# A Minibinder Against a YDG/SRA Domain Protein

## The starting design and its site

Let us begin with a helical minibinder of 71 residues, modelled with its first and third helices against a YDG/SRA domain-containing protein from Sphingobacteriaceae.

The target sequence: MTKPIIFGEIKGIPEGYQFEDRRIMMKDSFRRNWAGGIDGTGKTGVAAIVLLGGYADDEDLGDTIIYTGAGGNEGDSKKQTKDQDWNNRGNAGLLKSMDEGLPVRVIRGAKHKTPFSPKQGYKYAGLYSVIDAWQEVGKSGFKICRYKLEYTGINPHRKTTEEIELDYSTKEKKEPKASF

The starting binder: DRELERRRRYLLEVLNRAYSRGIPHEEIRAVLDPARYRALIKNGTPEELQEYDKGLRELLRRHGVEFEPLR

Every structure and binding effect here is a prediction rather than a measurement, and could be mistaken.

Along binder helix 1, Arg9 hydrogen-bonded to the backbone of target Tyr151, while Leu12, Glu13 and Arg17 lay across a patch formed by target Ser129, Thr152 and Ile154. Binder Asn16 sat against target Pro103 and Leu127 and hydrogen-bonded to Thr152. Farther along, binder Tyr19 covered target Phe7, Leu102 and Pro103, and binder Ser20 bonded to the backbone of target Glu9.

From helix 3, Pro34, Tyr37 and Arg38 met the target's Asp99, Glu100 and Gly101, with a salt bridge between the arginine and the aspartate. Each trial made a pair of substitutions in the best binder so far, which I will call the working design.

## The acidic patch and the middle of helix 1

Trial 1 combined His25Tyr and Arg38Val, and there was reason to expect much weaker binding. The new tyrosine hydrogen-bonded to target Glu100 and leaned on Leu102, and binder Arg9 gained a salt bridge to target Glu150. Valine still touched target Asp99, but could not pair with its charge. That loss may have outweighed the gains, though the tyrosine could also have been responsible. The starting design was kept.

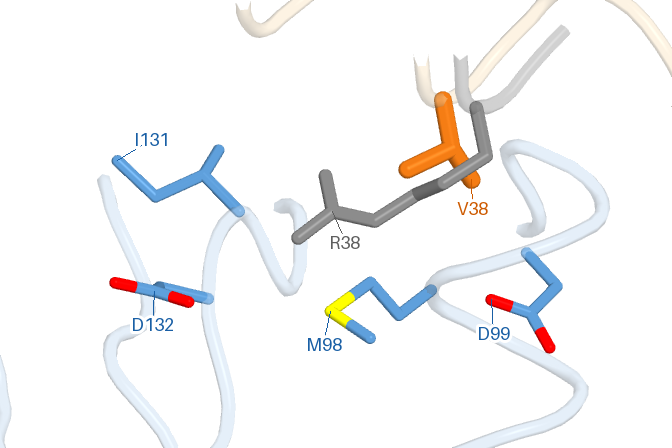
Arg38Val beside target Met98 and Asp99, with the old side chain in gray, the new one in orange and target residues in blue. Only one of the repeated predictions is pictured each time, with dashes for its possible hydrogen bonds; only those that persist from model to model count as bonds in the text.

Following Arg9Lys and Asn16Ala in trial 2, the complex was predicted to be more stable. Notice that both positions gave up hydrogen bonds. Lysine only grazed target Thr152, while alanine rested on Thr152 and Ile154. Nearby, binder Glu13 moved from target Ile154 to Gly153, and binder Arg17 gained a hydrogen bond to the Ile154 backbone. My reading is that a small, helix-favoring residue let the helix settle against this loop. Both substitutions entered the working design.

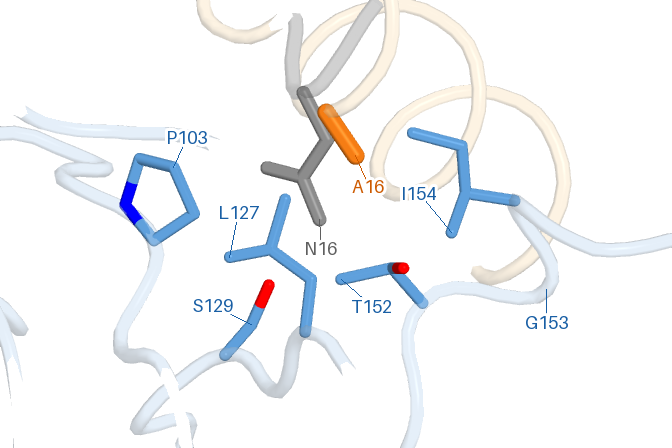
Asn16Ala among target Pro103, Leu127, Thr152 and Ile154.

Carrying Arg8Tyr and Tyr37Val in trial 3, the binder was expected to bind much more weakly than the working design. Position 8, formerly just within reach of target Glu150, now lay on Ile131. Valine, however, lost the hold that Tyr37 had on target Glu100 and Gly101. The pose shifted, and helix 1 shed contacts with target Gly153 and Ile154. Either substitution might have moved it, and neither was kept.

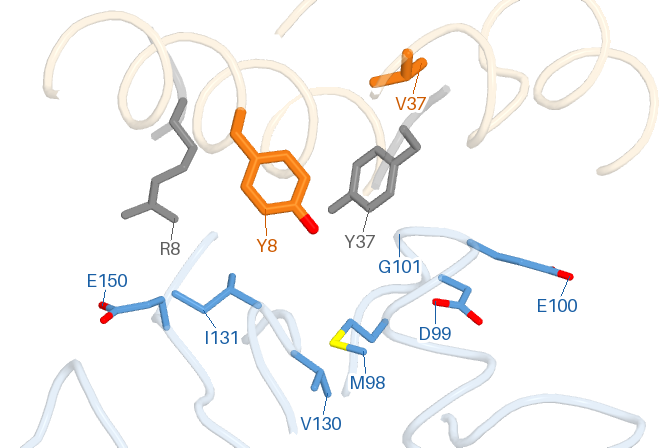
Tyr37Val and Arg8Tyr with target Glu100, Gly101, Ile131 and Glu150.

## Around the binder's tyrosines

Under Ala16Leu and Tyr19Trp in trial 4, predicted affinity fell sharply. Alanine had fitted against target Thr152 and Ile154, and tyrosine against Phe7, Leu102 and Pro103. The variant could not be placed reliably, so there were no new contacts to inspect. Enlarging side chains on successive turns of the helix may have crowded that face.

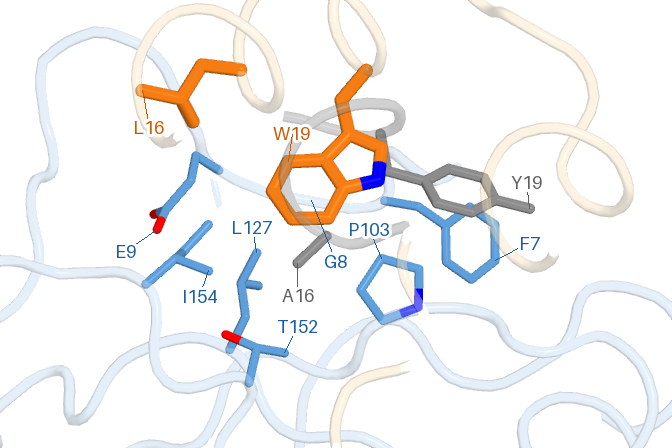
Tyr19Trp and Ala16Leu with target Phe7, Pro103, Leu127 and Thr152.

Trial 5 paired Arg29Lys with Tyr37Ser, and the expectation was weaker binding. Position 29 only brushed target Glu100, whether as arginine or lysine. The clearer change was at 37, where serine made no lasting contact in place of the ring on target Glu100 and Gly101. Serine retains a hydroxyl, so I suspect that the tyrosine's reach and broad surface were what mattered.

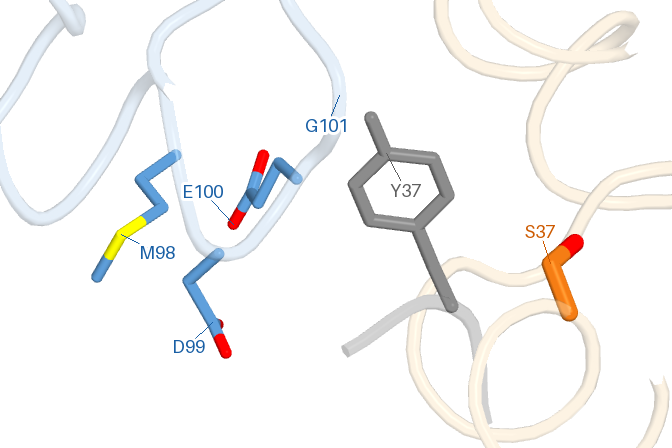
Tyr37Ser opposite target Asp99, Glu100 and Gly101.

Following Ala16Trp and Tyr19Phe in trial 6, the modelled complex was far less stable. No dependable pose emerged. Phenylalanine preserved the ring that had covered target Phe7, Leu102 and Pro103, whereas tryptophan brought great bulk to the alanine's place beside Thr152. Crowding seemed the likelier cause, although the missing hydroxyl could have contributed. The working design remained that of trial 2.

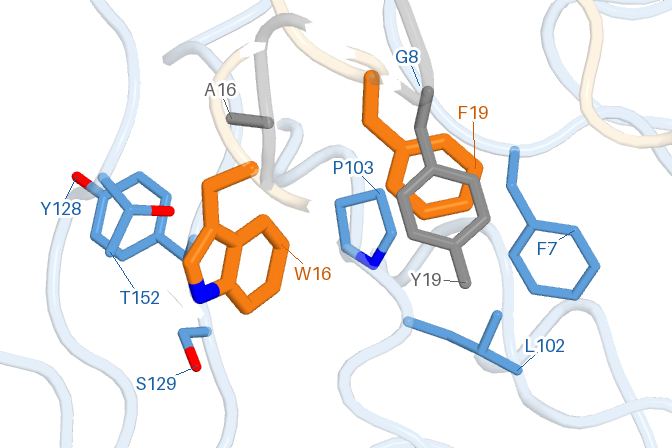
Tyr19Phe and Ala16Trp with target Phe7, Leu102, Pro103 and Thr152.

## The target loop around Gly153

With Arg8His and Glu13Phe, trial 7 gave a binder predicted to be weaker than the working design. Histidine lost only a marginal contact with target Glu150. Glu13 had made a backbone-to-backbone hydrogen bond with target Thr152 and rested on Gly153, but phenylalanine merely skimmed Thr152. Binder Ala16 and Arg17 also lost contacts with this loop, suggesting that the ring disturbed the helix's seating. The pair was dropped.

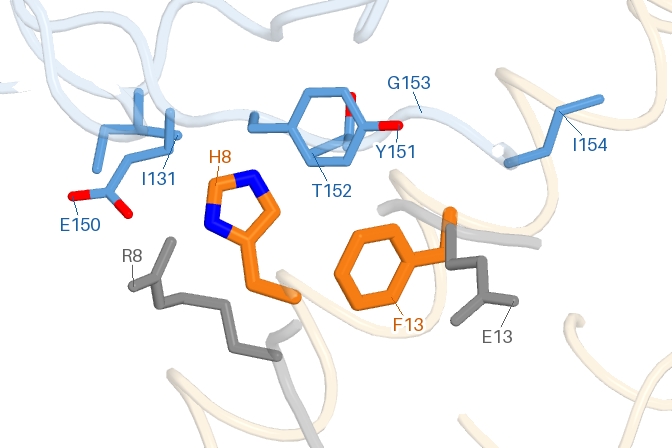
Glu13Phe and Arg8His with target Ile131 and the stretch from Glu150 to Ile154.

Under Glu13Gln and Phe67Met in trial 8, computed affinity moved upward. Glutamine lay against target Thr152 and Ile154 and hydrogen-bonded to the backbone of Gly153. It is about the size of glutamate, but neutral and able to donate hydrogen bonds, which may suit exposed backbone. Methionine lightly touched target Ile154, where phenylalanine had made no stable contact, so it may share the credit. Both were carried forward.

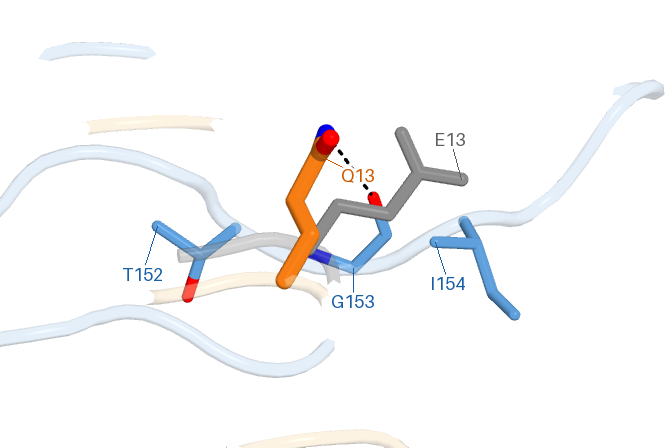
Glu13Gln beside target Thr152, Gly153 and Ile154.

## Charges near Glu150 and Asp99

Trial 9 introduced Lys9Glu and Arg38Pro, with reason to expect much weaker binding. Lysine had been at the fringe of target Tyr151 and Thr152, and arginine had formed a salt bridge with Asp99. The variant had no trustworthy placement, leaving us to reason from chemistry. Proline removed a positive charge and may have distorted helix 3, while glutamate may have been repelled by target Glu150.

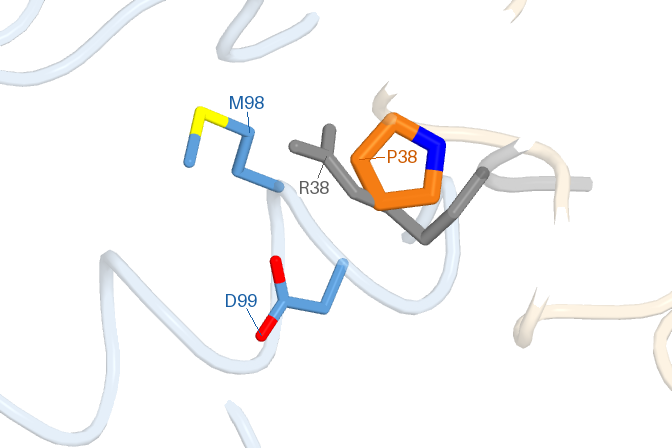
Arg38Pro next to target Met98 and Asp99.

Following Leu12Glu and Ala16Glu in trial 10, the complex was computed to be far less stable. Leucine had rested on target Ser129 and Thr152, with alanine lightly touching Pro103, Leu127 and Thr152. Again the pose was uncertain. Plausibly, one new carboxylate came too near target Glu150 and the other faced a largely nonpolar surface. The design from trial 8 stayed in place.

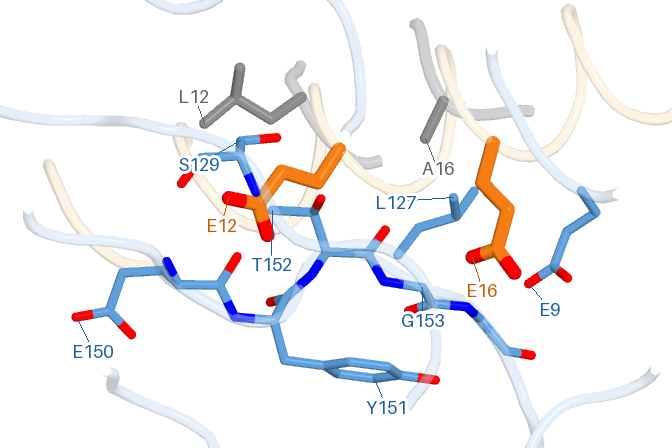
Leu12Glu and Ala16Glu, laid onto the earlier design's pose, with target Leu127, Ser129, Glu150 and Thr152.

Carrying Leu12Arg and His25Gln in trial 11, the binder was predicted to be stronger than the working design. Arginine kept the contact with target Ser129, traded Thr152 for Ile131, and formed a salt bridge with Glu150. Its long stem could stand in for leucine while its tip supplied a complementary charge. Binder Lys9 also came against target Glu150. Position 25 stayed peripheral, near target Leu102, so arginine seemed the likelier contributor. Both substitutions joined the working design.

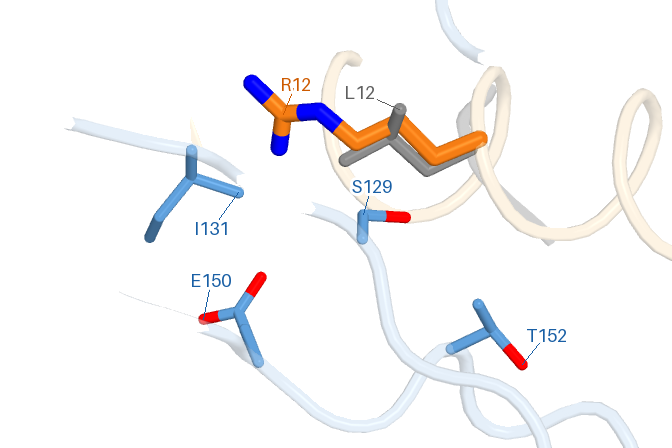
Leu12Arg with target Ser129, Ile131, Glu150 and Thr152.

## The nonpolar patch and its edges

Under Tyr19Lys and Gln25Ile in trial 12, expected affinity dropped steeply. Lysine still reached target Phe7 and Pro103 but no longer covered Leu102, and isoleucine lost the glutamine's faint contacts with Phe7 and Leu102. Binder Arg12 also left target Ser129. A flexible, charged chain was probably a poor replacement for a ring on this patch, and the pair was set aside.

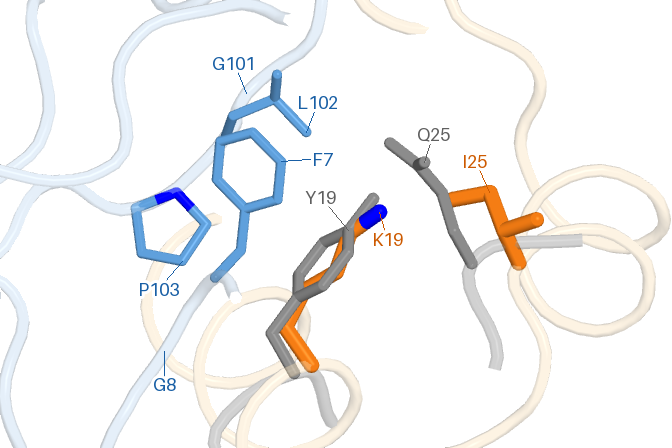
Tyr19Lys and Gln25Ile near target Phe7, Leu102 and Pro103.

Trial 13 brought Leu15Phe and Ser20Thr, and the prediction was much weaker binding. Phenylalanine sat on target Gly101 as leucine had, and threonine preserved serine's contact and backbone hydrogen bond with target Glu9. Binder Gln25 gained contact with target Phe7, while binder Lys9 slipped from target Glu150. These modest changes did not explain so large a loss.

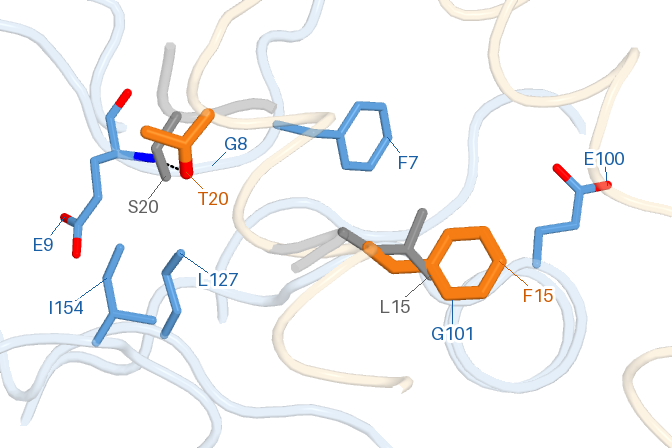
Ser20Thr and Leu15Phe with target Phe7, Glu9, Gly101 and Leu127.

Following Ala16Ile and Tyr37Lys in trial 14, the predicted complex was much less stable. Isoleucine added target Pro103 and Leu127 to the alanine's contact with Thr152, but binder Gln13 lost its hydrogen bond to target Gly153. Lysine failed to replace the tyrosine on target Asp99, Glu100 and Gly101, despite its complementary charge. Binder Pro34 left target Glu100, although binder Lys42 found a salt bridge with target Asp132. The new contacts apparently could not repay the losses.

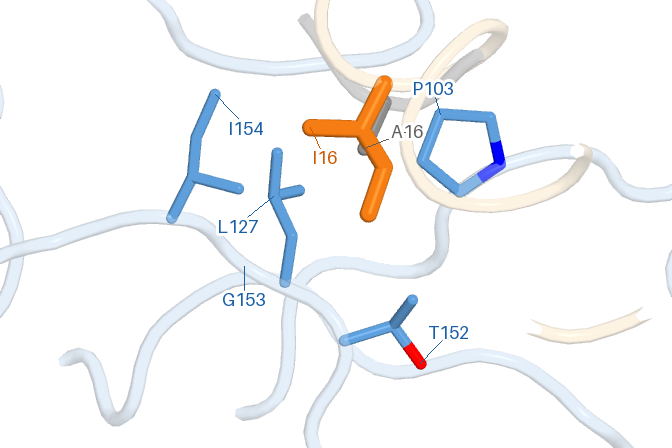
Ala16Ile among target Pro103, Leu127, Thr152 and Gly153.

With Gln13Ser and Arg38Lys in trial 15, the binder was expected to bind about as well as the working design. Serine gave up glutamine's hydrogen bonds to the backbone of target Thr152 and Gly153, and scarcely reached the loop. Lysine formed a salt bridge with target Asp99, which Arg38 in the working design only rested against. A loss and a gain may have cancelled, and neither substitution was adopted.

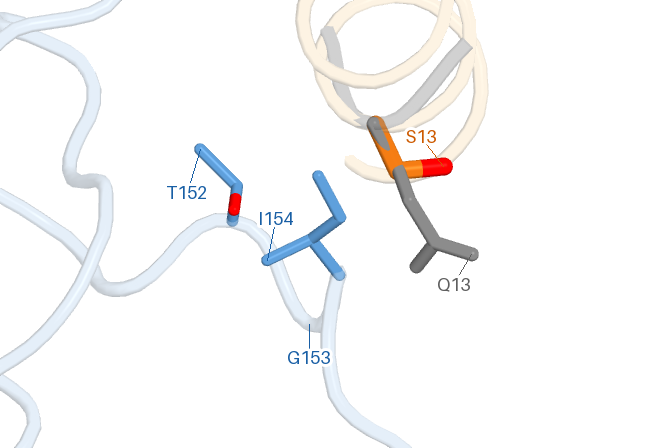
Gln13Ser beside target Thr152, Gly153 and Ile154.

## The interface as a whole

The best design was the one from trial 11, carrying Arg9Lys, Leu12Arg, Glu13Gln, Asn16Ala, His25Gln and Phe67Met. It was predicted to bind far better than the start, with a confidently modelled interface.

Its sequence: DRELERRRKYLRQVLARAYSRGIPQEEIRAVLDPARYRALIKNGTPEELQEYDKGLRELLRRHGVEMEPLR

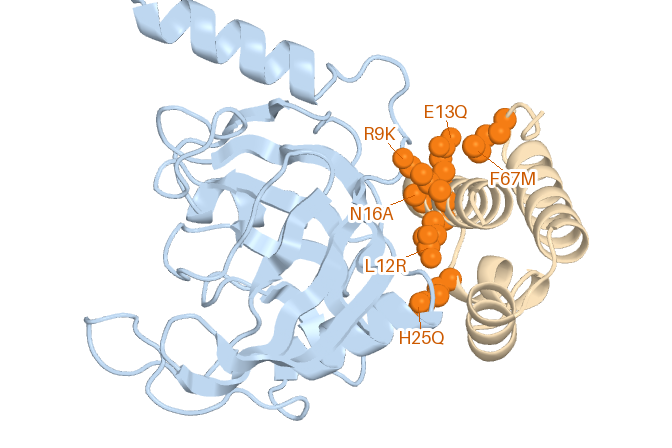
The final complex, with the target in pale blue, the binder in pale orange and side chains that differ from the start as orange spheres.

So what did this target want? Because substitutions came in pairs, the preference at any one position remains an inference. On binder helix 1, the predictions favored arginine at 12, reaching across target Ser129 and Ile131 to Glu150, and a neutral amide at 13 for the backbone of target Thr152 and Gly153. They favored a small alanine at 16 and tyrosine at 19, over target Phe7, Leu102 and Pro103. Binder Leu15, Arg17 and Ser20 completed that face.

Opposite target Asp99 and Glu100, the predictions favored tyrosine at binder position 37 and either arginine or lysine at 38. Binder Pro34 and Arg29 also engaged target Glu100, though that arginine lay near the like charge of target Lys96.

The predictions disfavored pairs that enlarged position 16, replaced either interface tyrosine, put an acid at 9 or 12, placed a ring at 13, removed the charge at 38, or added bulk at 15 and 20 together.